The target is an Hsp20/alpha crystallin family protein from Symbiobacterium.

Target sequence: MTKGHHEPPAQRAGPPVDLVRRGDRLVLLASLPGVKPSDLRVSIVGDRQVLLEGTVAYRHPLPRENLSLNERTYGPFSRTVQLPLPVDAGAVAVSFQDGVLAVDMRVRAEAVRLSWQSKEVWGGDRPR

Starting antibody Fv, numbered sequentially along each chain: VH: EVQLVESGGGLVQPGGSLRLSCAASGFDIQISSIHWVRQAPGKGLEWVASIFPAHGSISYADSVKGRFTISADTSKNTAYLQMNSLRAEDTAVYYCARGIVRILPYWGQGTLVTVSS VL: DIQMTQSPSSLSASVGDRVTITCRASQSIDDRLAWYQQKPGKAPKLLIYSADNLNSGVPSRFSGSRSGTDFTLTISSLQPEDFATYYCQQGYSKRLTFGQGTKVEIK

The two are predicted to dock like this:
Amino acid sequence: MTKGHHEPPAQRAGPPVDLVRRGDRLVLLASLPGVKPSDLRVSIVGDRQVLLEGTVAYRHPLPRENLSLNERTYGPFSRTVQLPLPVDAGAVAVSFQDGVLAVDMRVRAEAVRLSWQSKEVWGGDRPR
Amino acid sequence: EVQLVESGGGLVQPGGSLRLSCAASGFDIQISSIHWVRQAPGKGLEWVASIFPAHGSISYADSVKGRFTISADTSKNTAYLQMNSLRAEDTAVYYCARGIVRILPYWGQGTLVTVSS
Amino acid sequence: DIQMTQSPSSLSASVGDRVTITCRASQSIDDRLAWYQQKPGKAPKLLIYSADNLNSGVPSRFSGSRSGTDFTLTISSLQPEDFATYYCQQGYSKRLTFGQGTKVEIK
């Protein structure tokens, strides 16, 4: 079979996510199958965005051209998730288990105008 | 579709200045890393500078620190490389690239800068 | 900065040959190593990321491997379209560095 097309995919910018509110916490869940923890970077950008960056590995021993159906997306990805409420980037708990990333964030009671900033909360195979 | 288009290259005398542009489409440069990588004629690739606007992160190679300034105008989705005090050894094709966790999956086609008398 | 020493600087091979290109890092970089292919007059193209993962659309004759700080790009059966220059690049440091390149010429 031929190698993959260069046509624009119908494309997701990145992994599927859920957001859930639990009282004064906002929890993002991301499906990241095939992502090594060491290849994952998670950042809070400003006070209302989460940036997910990483790579998805193809690990089957047969070549990709043997695929007769290909719905998974492999390679480098970048996705931004807009949060419905501002969060405190300094009050974040992160875990990555069974290919699911959980980012648990404290909701800020009132908006504080800050410089546009970011904080990396996962990098180098662990929470930061 | 992710695209990067460099412009602003040309012929300049030593000691002169030139500003390169990298117009991006299909992604938001505010939340992306943008890199400049150059290649002198017949030579290899040399990383020059990077910017991640949302992080406020900027890095330079030692060979250009103090002479080059990388910047971004996120309202125009465009990155810039201001090159001052140009030298003959700065002669190269300059590429811009979008990085993902310091891997460069997307490249422009480059713009040539020639520094000579 | 992290030095990436690439060898050989050039090689000639016939269609169908197995080609091996080596890249050595001056310190541990984990698996933060990418390989690029560049044809004359064109921008580099990502072939392999994270030391051993093929990028989308890259033929399976390309493979990467790692042993400590030594990284290898292998082309299992060289094709005429593989005539190009190949670069490794470390992404461990925010100051990226490339190997000096390996030019592959087809007889």

All structures and binding effects here are computed estimates, untested by experiment.

## Mutant 1

Light-chain Arg32 forms a salt bridge with target Asp39 but lies near the like-charged Arg41. True or false: lysine in place of Arg32 would favor binding.

Prediction: True. Lysine keeps the salt bridge and adds a hydrogen bond to target Ser38, though it lies near target Lys36 and light-chain Ser50 loses its bond to Asp39. Leaving Arg41 and engaging Ser38 probably account for the gain. This mutant becomes the parent sequence.

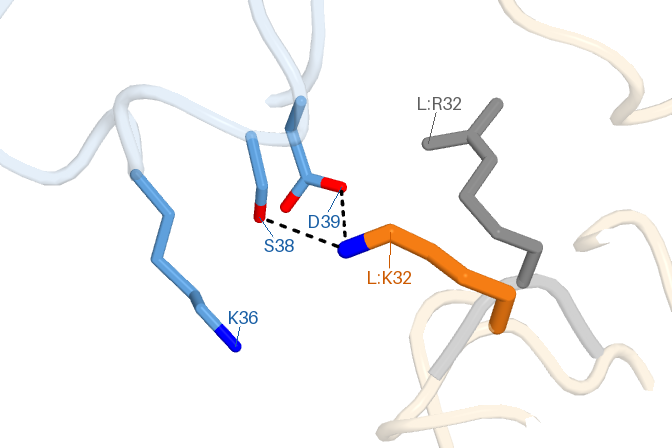
Lysine (orange) in place of light-chain Arg32 (gray), with target Lys36, Ser38 and Asp39 (blue). Throughout, dashed lines are the polar contacts of just the one model drawn; the text follows the consensus of the predictions, so the two can differ.

## Mutant 2

Heavy-chain His55 hydrogen-bonds to target Ser118 through both side chain and backbone. Evaluate asparagine in place of His55: better binder, worse binder, or equivalent?

Prediction: Equivalent. Asparagine rests against Ser118 without either bond, suggesting that these bonds contribute little. Histidine stays.

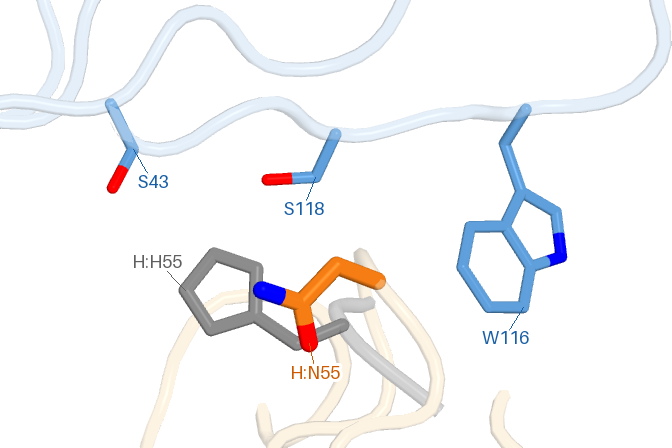
Asparagine in place of heavy-chain His55, with target Ser43, Trp116 and Ser118.

## Mutant 3

Heavy-chain Pro105 grazes target Pro76. Is binding gained or reduced with isoleucine in place of Pro105?

Prediction: Neither; it is essentially unchanged. Isoleucine meets Pro76 more fully, but extra nonpolar contact here apparently adds little. Proline is retained.

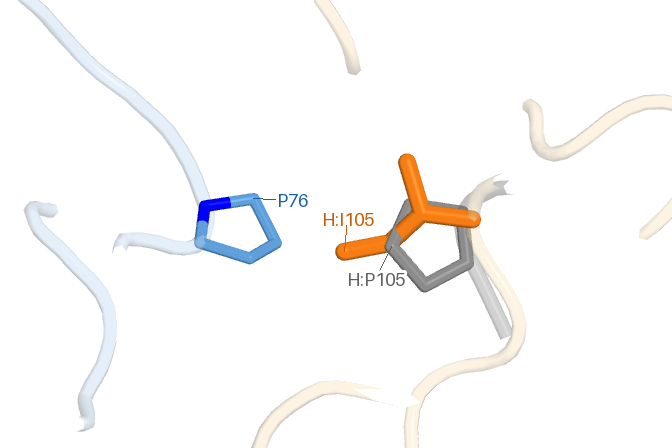
Isoleucine in place of heavy-chain Pro105, with target Pro76.

## Mutant 4

Heavy-chain Ile100, in CDR-H3, sits against target Pro76 and Phe77. What is the expected binding outcome of leucine in place of Ile100?

Prediction: Probably diminished binding. Leucine touches the same residues, and heavy-chain Arg102 even gains a salt bridge to target Asp125, while light-chain Ser60 loses a backbone bond to target Glu65. The contacts offer no clear explanation; isoleucine's beta-branched shape may fit better. Isoleucine stays.

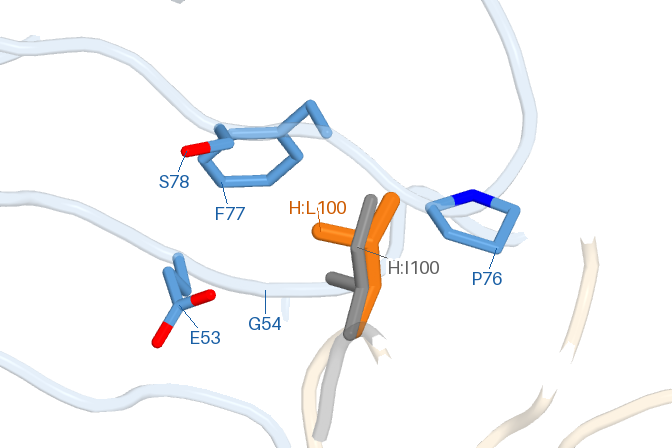
Leucine in place of heavy-chain Ile100, with target Glu53, Pro76 and Phe77.

## Mutant 5

Light-chain Ser56 only brushes target Arg64. Were the binder to carry tyrosine in place of Ser56, how would it fare relative to the parent sequence?

Prediction: Likely on par. The ring merely skims target Glu7 and Arg64, probably too far out on the rim to matter. Serine is kept.

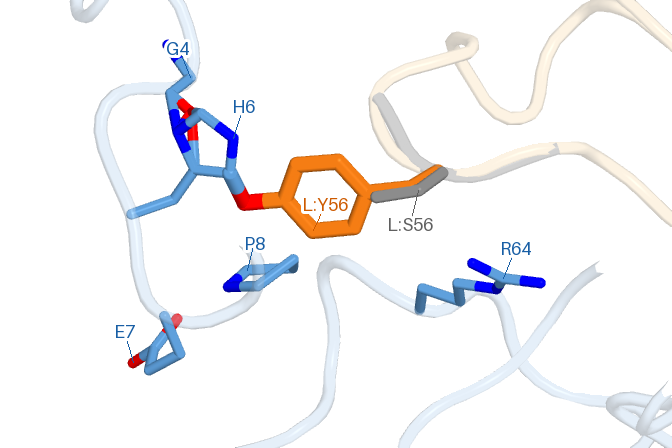
Tyrosine in place of light-chain Ser56, with target Glu7, Pro8 and Arg64.

## Mutant 6

The backbone of heavy-chain Ala54 hydrogen-bonds to both the backbone and side chain of target Ser118. True or false: methionine in place of Ala54 would favor binding.

Prediction: False; it would disfavor binding. Methionine contacts target Val45 and Ser118 but loses the backbone-to-backbone bond. Farther away, heavy-chain Ile103 leaves target Pro76 and light-chain Ser60 leaves target Pro63, so the added bulk may shift the binder's seating. Alanine stays.

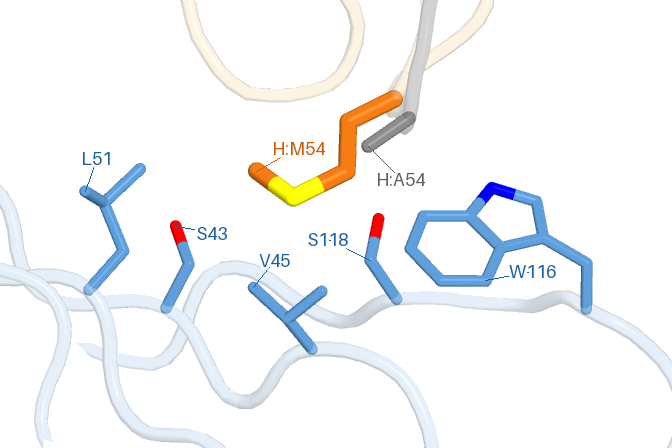
Methionine in place of heavy-chain Ala54, with target Val45, Leu51 and Ser118.

## Mutant 7

Heavy-chain Ile100 contacts target Pro76 and Phe77. Light-chain Tyr49 covers target Thr55, Val56, Gly75 and Pro76, hydrogen-bonding to the backbones of Val56 and Gly75. Evaluate histidine in place of Ile100 together with lysine in place of Tyr49: better, worse, or equivalent?

Prediction: A far worse binder. No reliable bound arrangement emerges. Polar and charged groups plausibly suit the nonpolar patch around Pro76 poorly, but neither substitution can be blamed alone. Both are discarded.

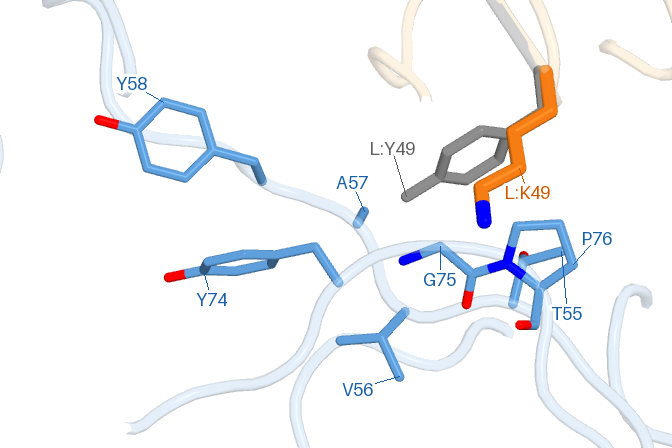
Lysine in place of light-chain Tyr49, overlaid on the parent's pose, with target Thr55, Val56, Gly75 and Pro76.

## Mutant 8

Heavy-chain Val101 lies against target Arg41, Glu53 and Gly54. Is binding gained or reduced with methionine in place of Val101?

Prediction: Gained. Methionine keeps those contacts and extends to target Asp39, Leu40 and Thr55. Its long, flexible, neutral side chain probably covers surface that valine cannot reach, without repelling either kind of charge. This mutant becomes the parent sequence.

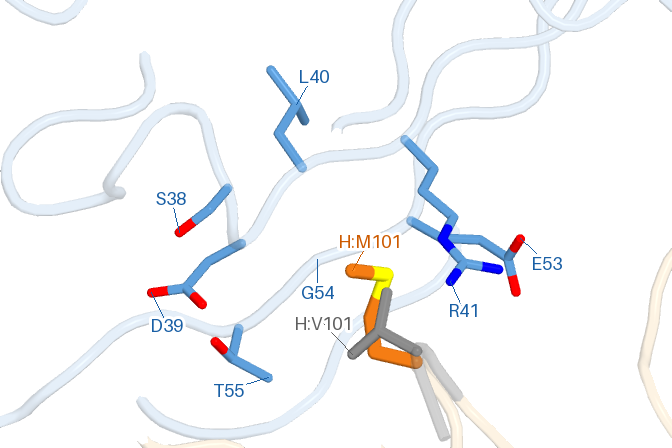
Methionine in place of heavy-chain Val101, with target Asp39, Leu40, Arg41, Glu53, Gly54 and Thr55.

## Mutant 9

Light-chain Leu54 hydrogen-bonds through its backbone to target Arg64. What is the expected binding outcome of aspartate in place of Leu54?

Prediction: Probably unchanged binding. The bond persists and no salt bridge forms, as might be expected when only the backbone engages the target. Leucine remains.

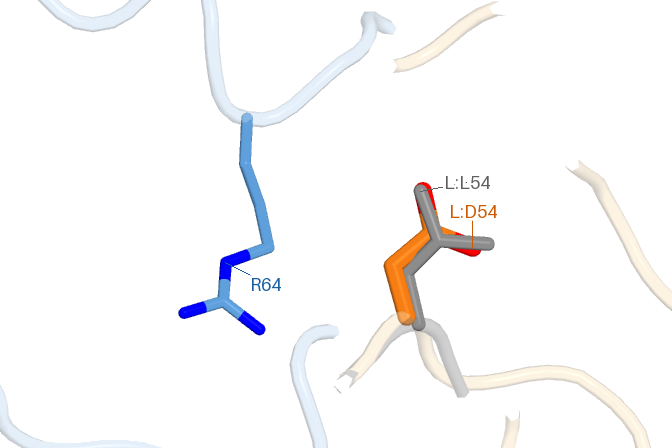
Aspartate in place of light-chain Leu54, with target Arg64.

## Mutant 10

Light-chain Tyr92, in CDR-L3, has no lasting contact with the target. How would a binder with histidine in place of Tyr92 fare against the parent sequence?

Prediction: Likely about as well. Histidine makes only glancing contact with target Asp125, presumably too little to count. Tyrosine is kept.

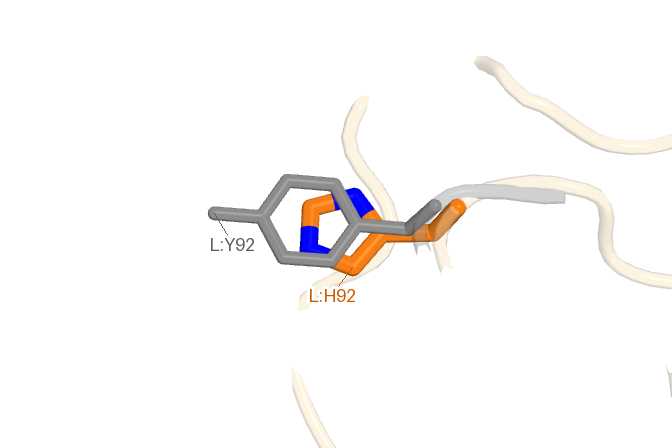
Histidine in place of light-chain Tyr92, with no target residue near enough to show.

## Mutant 11

Heavy-chain Gly99 just reaches target Glu53. True or false: serine in place of Gly99 would favor binding.

Prediction: False; binding would be unaffected. Serine finds no consistent partner on the target, so its hydroxyl seems tolerated but unused. Glycine stays.

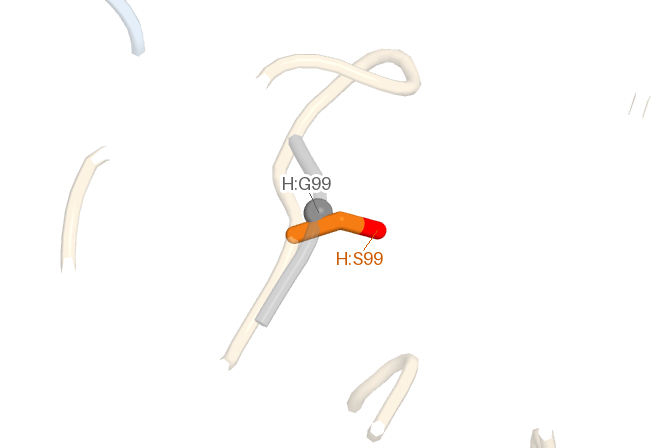
Serine in place of heavy-chain Gly99, with no target residue within drawing range.

## Mutant 12

Heavy-chain Ala54 makes backbone hydrogen bonds to target Ser118, and heavy-chain Met101 spans target Asp39 to Arg41 and Glu53 to Thr55. Evaluate proline in place of Ala54 together with aspartate in place of Met101: better, worse, or equivalent?

Prediction: A much worse binder. The mutant has no dependable modeled pose. Proline may distort its loop, while aspartate would give up methionine's reach and bring negative charge near Asp39 and Glu53. Their effects cannot be separated, and neither is kept.

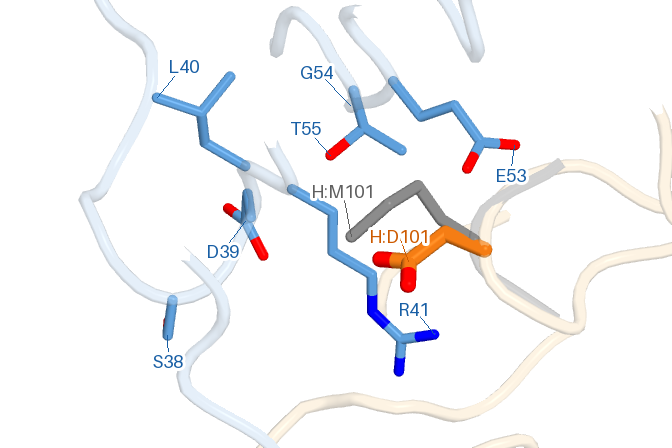
Aspartate in place of heavy-chain Met101, overlaid on the parent's pose, with target Asp39, Arg41 and Glu53.

## Mutant 13

Light-chain Asn53 touches target Ala57 and hydrogen-bonds to the backbone of target Tyr58. Is binding gained or reduced with tyrosine in place of Asn53?

Prediction: Reduced. Tyrosine still touches Ala57 and hydrogen-bonds to target Lys36 and Arg59, but the Tyr58 bond disappears, as does a salt bridge from light-chain Asp52 to Arg59. The ring seems to displace better interactions than it makes. Asparagine stays.

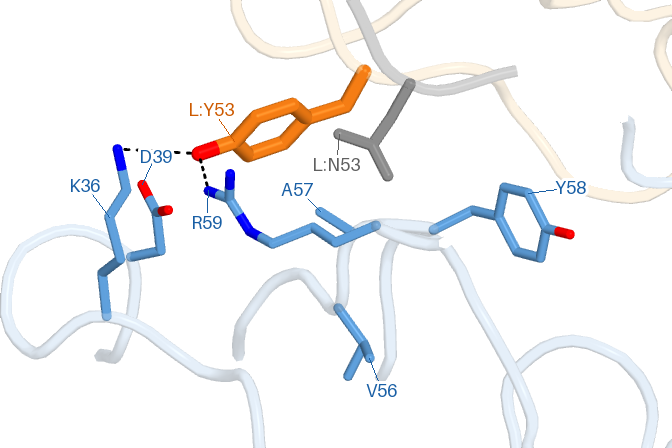
Tyrosine in place of light-chain Asn53, with target Lys36, Ala57, Tyr58 and Arg59.

## Mutant 14

Heavy-chain Ile31 rests on target Val45 and Thr80, while light-chain Gly91 makes no regular target contact. What is the expected binding outcome of threonine in place of both Ile31 and Gly91?

Prediction: Probably improved binding. Thr31 trades nonpolar contact for a hydrogen bond to Thr80, and Thr91 stays clear of the target. The bond could explain the gain, but Thr91 might act indirectly, and neither is tried alone. Both are carried forward.

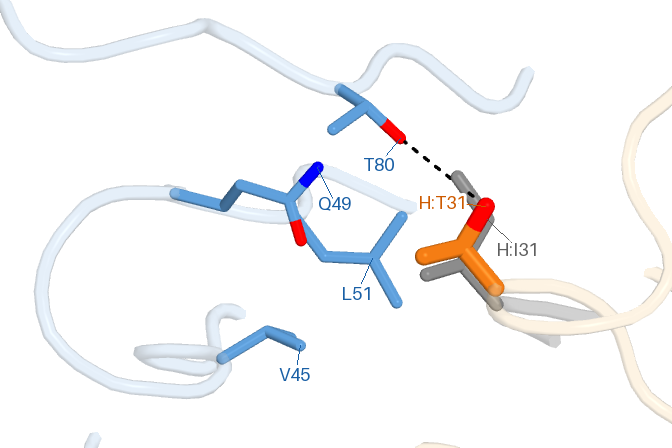
Threonine in place of heavy-chain Ile31, with target Val45, Gln49, Leu51 and Thr80.

## What the predictions favor

The best design combines heavy-chain Thr31 and Met101 with light-chain Lys32 and Thr91. It is predicted to bind far better than the starting antibody, with moderate confidence in the modeled interface.

Final sequence: VH: EVQLVESGGGLVQPGGSLRLSCAASGFDIQTSSIHWVRQAPGKGLEWVASIFPAHGSISYADSVKGRFTISADTSKNTAYLQMNSLRAEDTAVYYCARGIMRILPYWGQGTLVTVSS VL: DIQMTQSPSSLSASVGDRVTITCRASQSIDDKLAWYQQKPGKAPKLLIYSADNLNSGVPSRFSGSRSGTDFTLTISSLQPEDFATYYCQQTYSKRLTFGQGTKVEIK

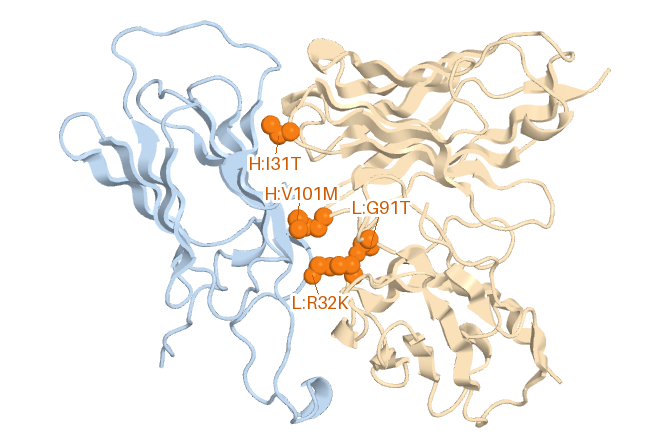
The final complex, with the target pale blue, the binder pale orange and the substituted side chains as orange spheres.

The predictions favor nonpolar cover around target Pro76 and Phe77, supplied by heavy-chain Ile100 and by light-chain Tyr49, which also hydrogen-bonds to the target backbone. Beside them, heavy-chain position 101 does best with methionine's long, neutral side chain across target Arg41 and Glu53.

Polar partners complete the interface: lysine at light-chain 32 for target Ser38 and Asp39, and asparagine at light-chain 53 for the target Tyr58 backbone. Threonine at heavy-chain 31 suits target Thr80, though it is favored only jointly with light-chain Thr91.

The models argue against bulk at heavy-chain 54 or light-chain 53, even when it adds contacts, and against leucine at heavy-chain 100. They most strongly disfavor the paired substitutions that put charge at light-chain 49 or heavy-chain 101. Positions with only glancing or backbone contact mostly tolerate change without any predicted gain.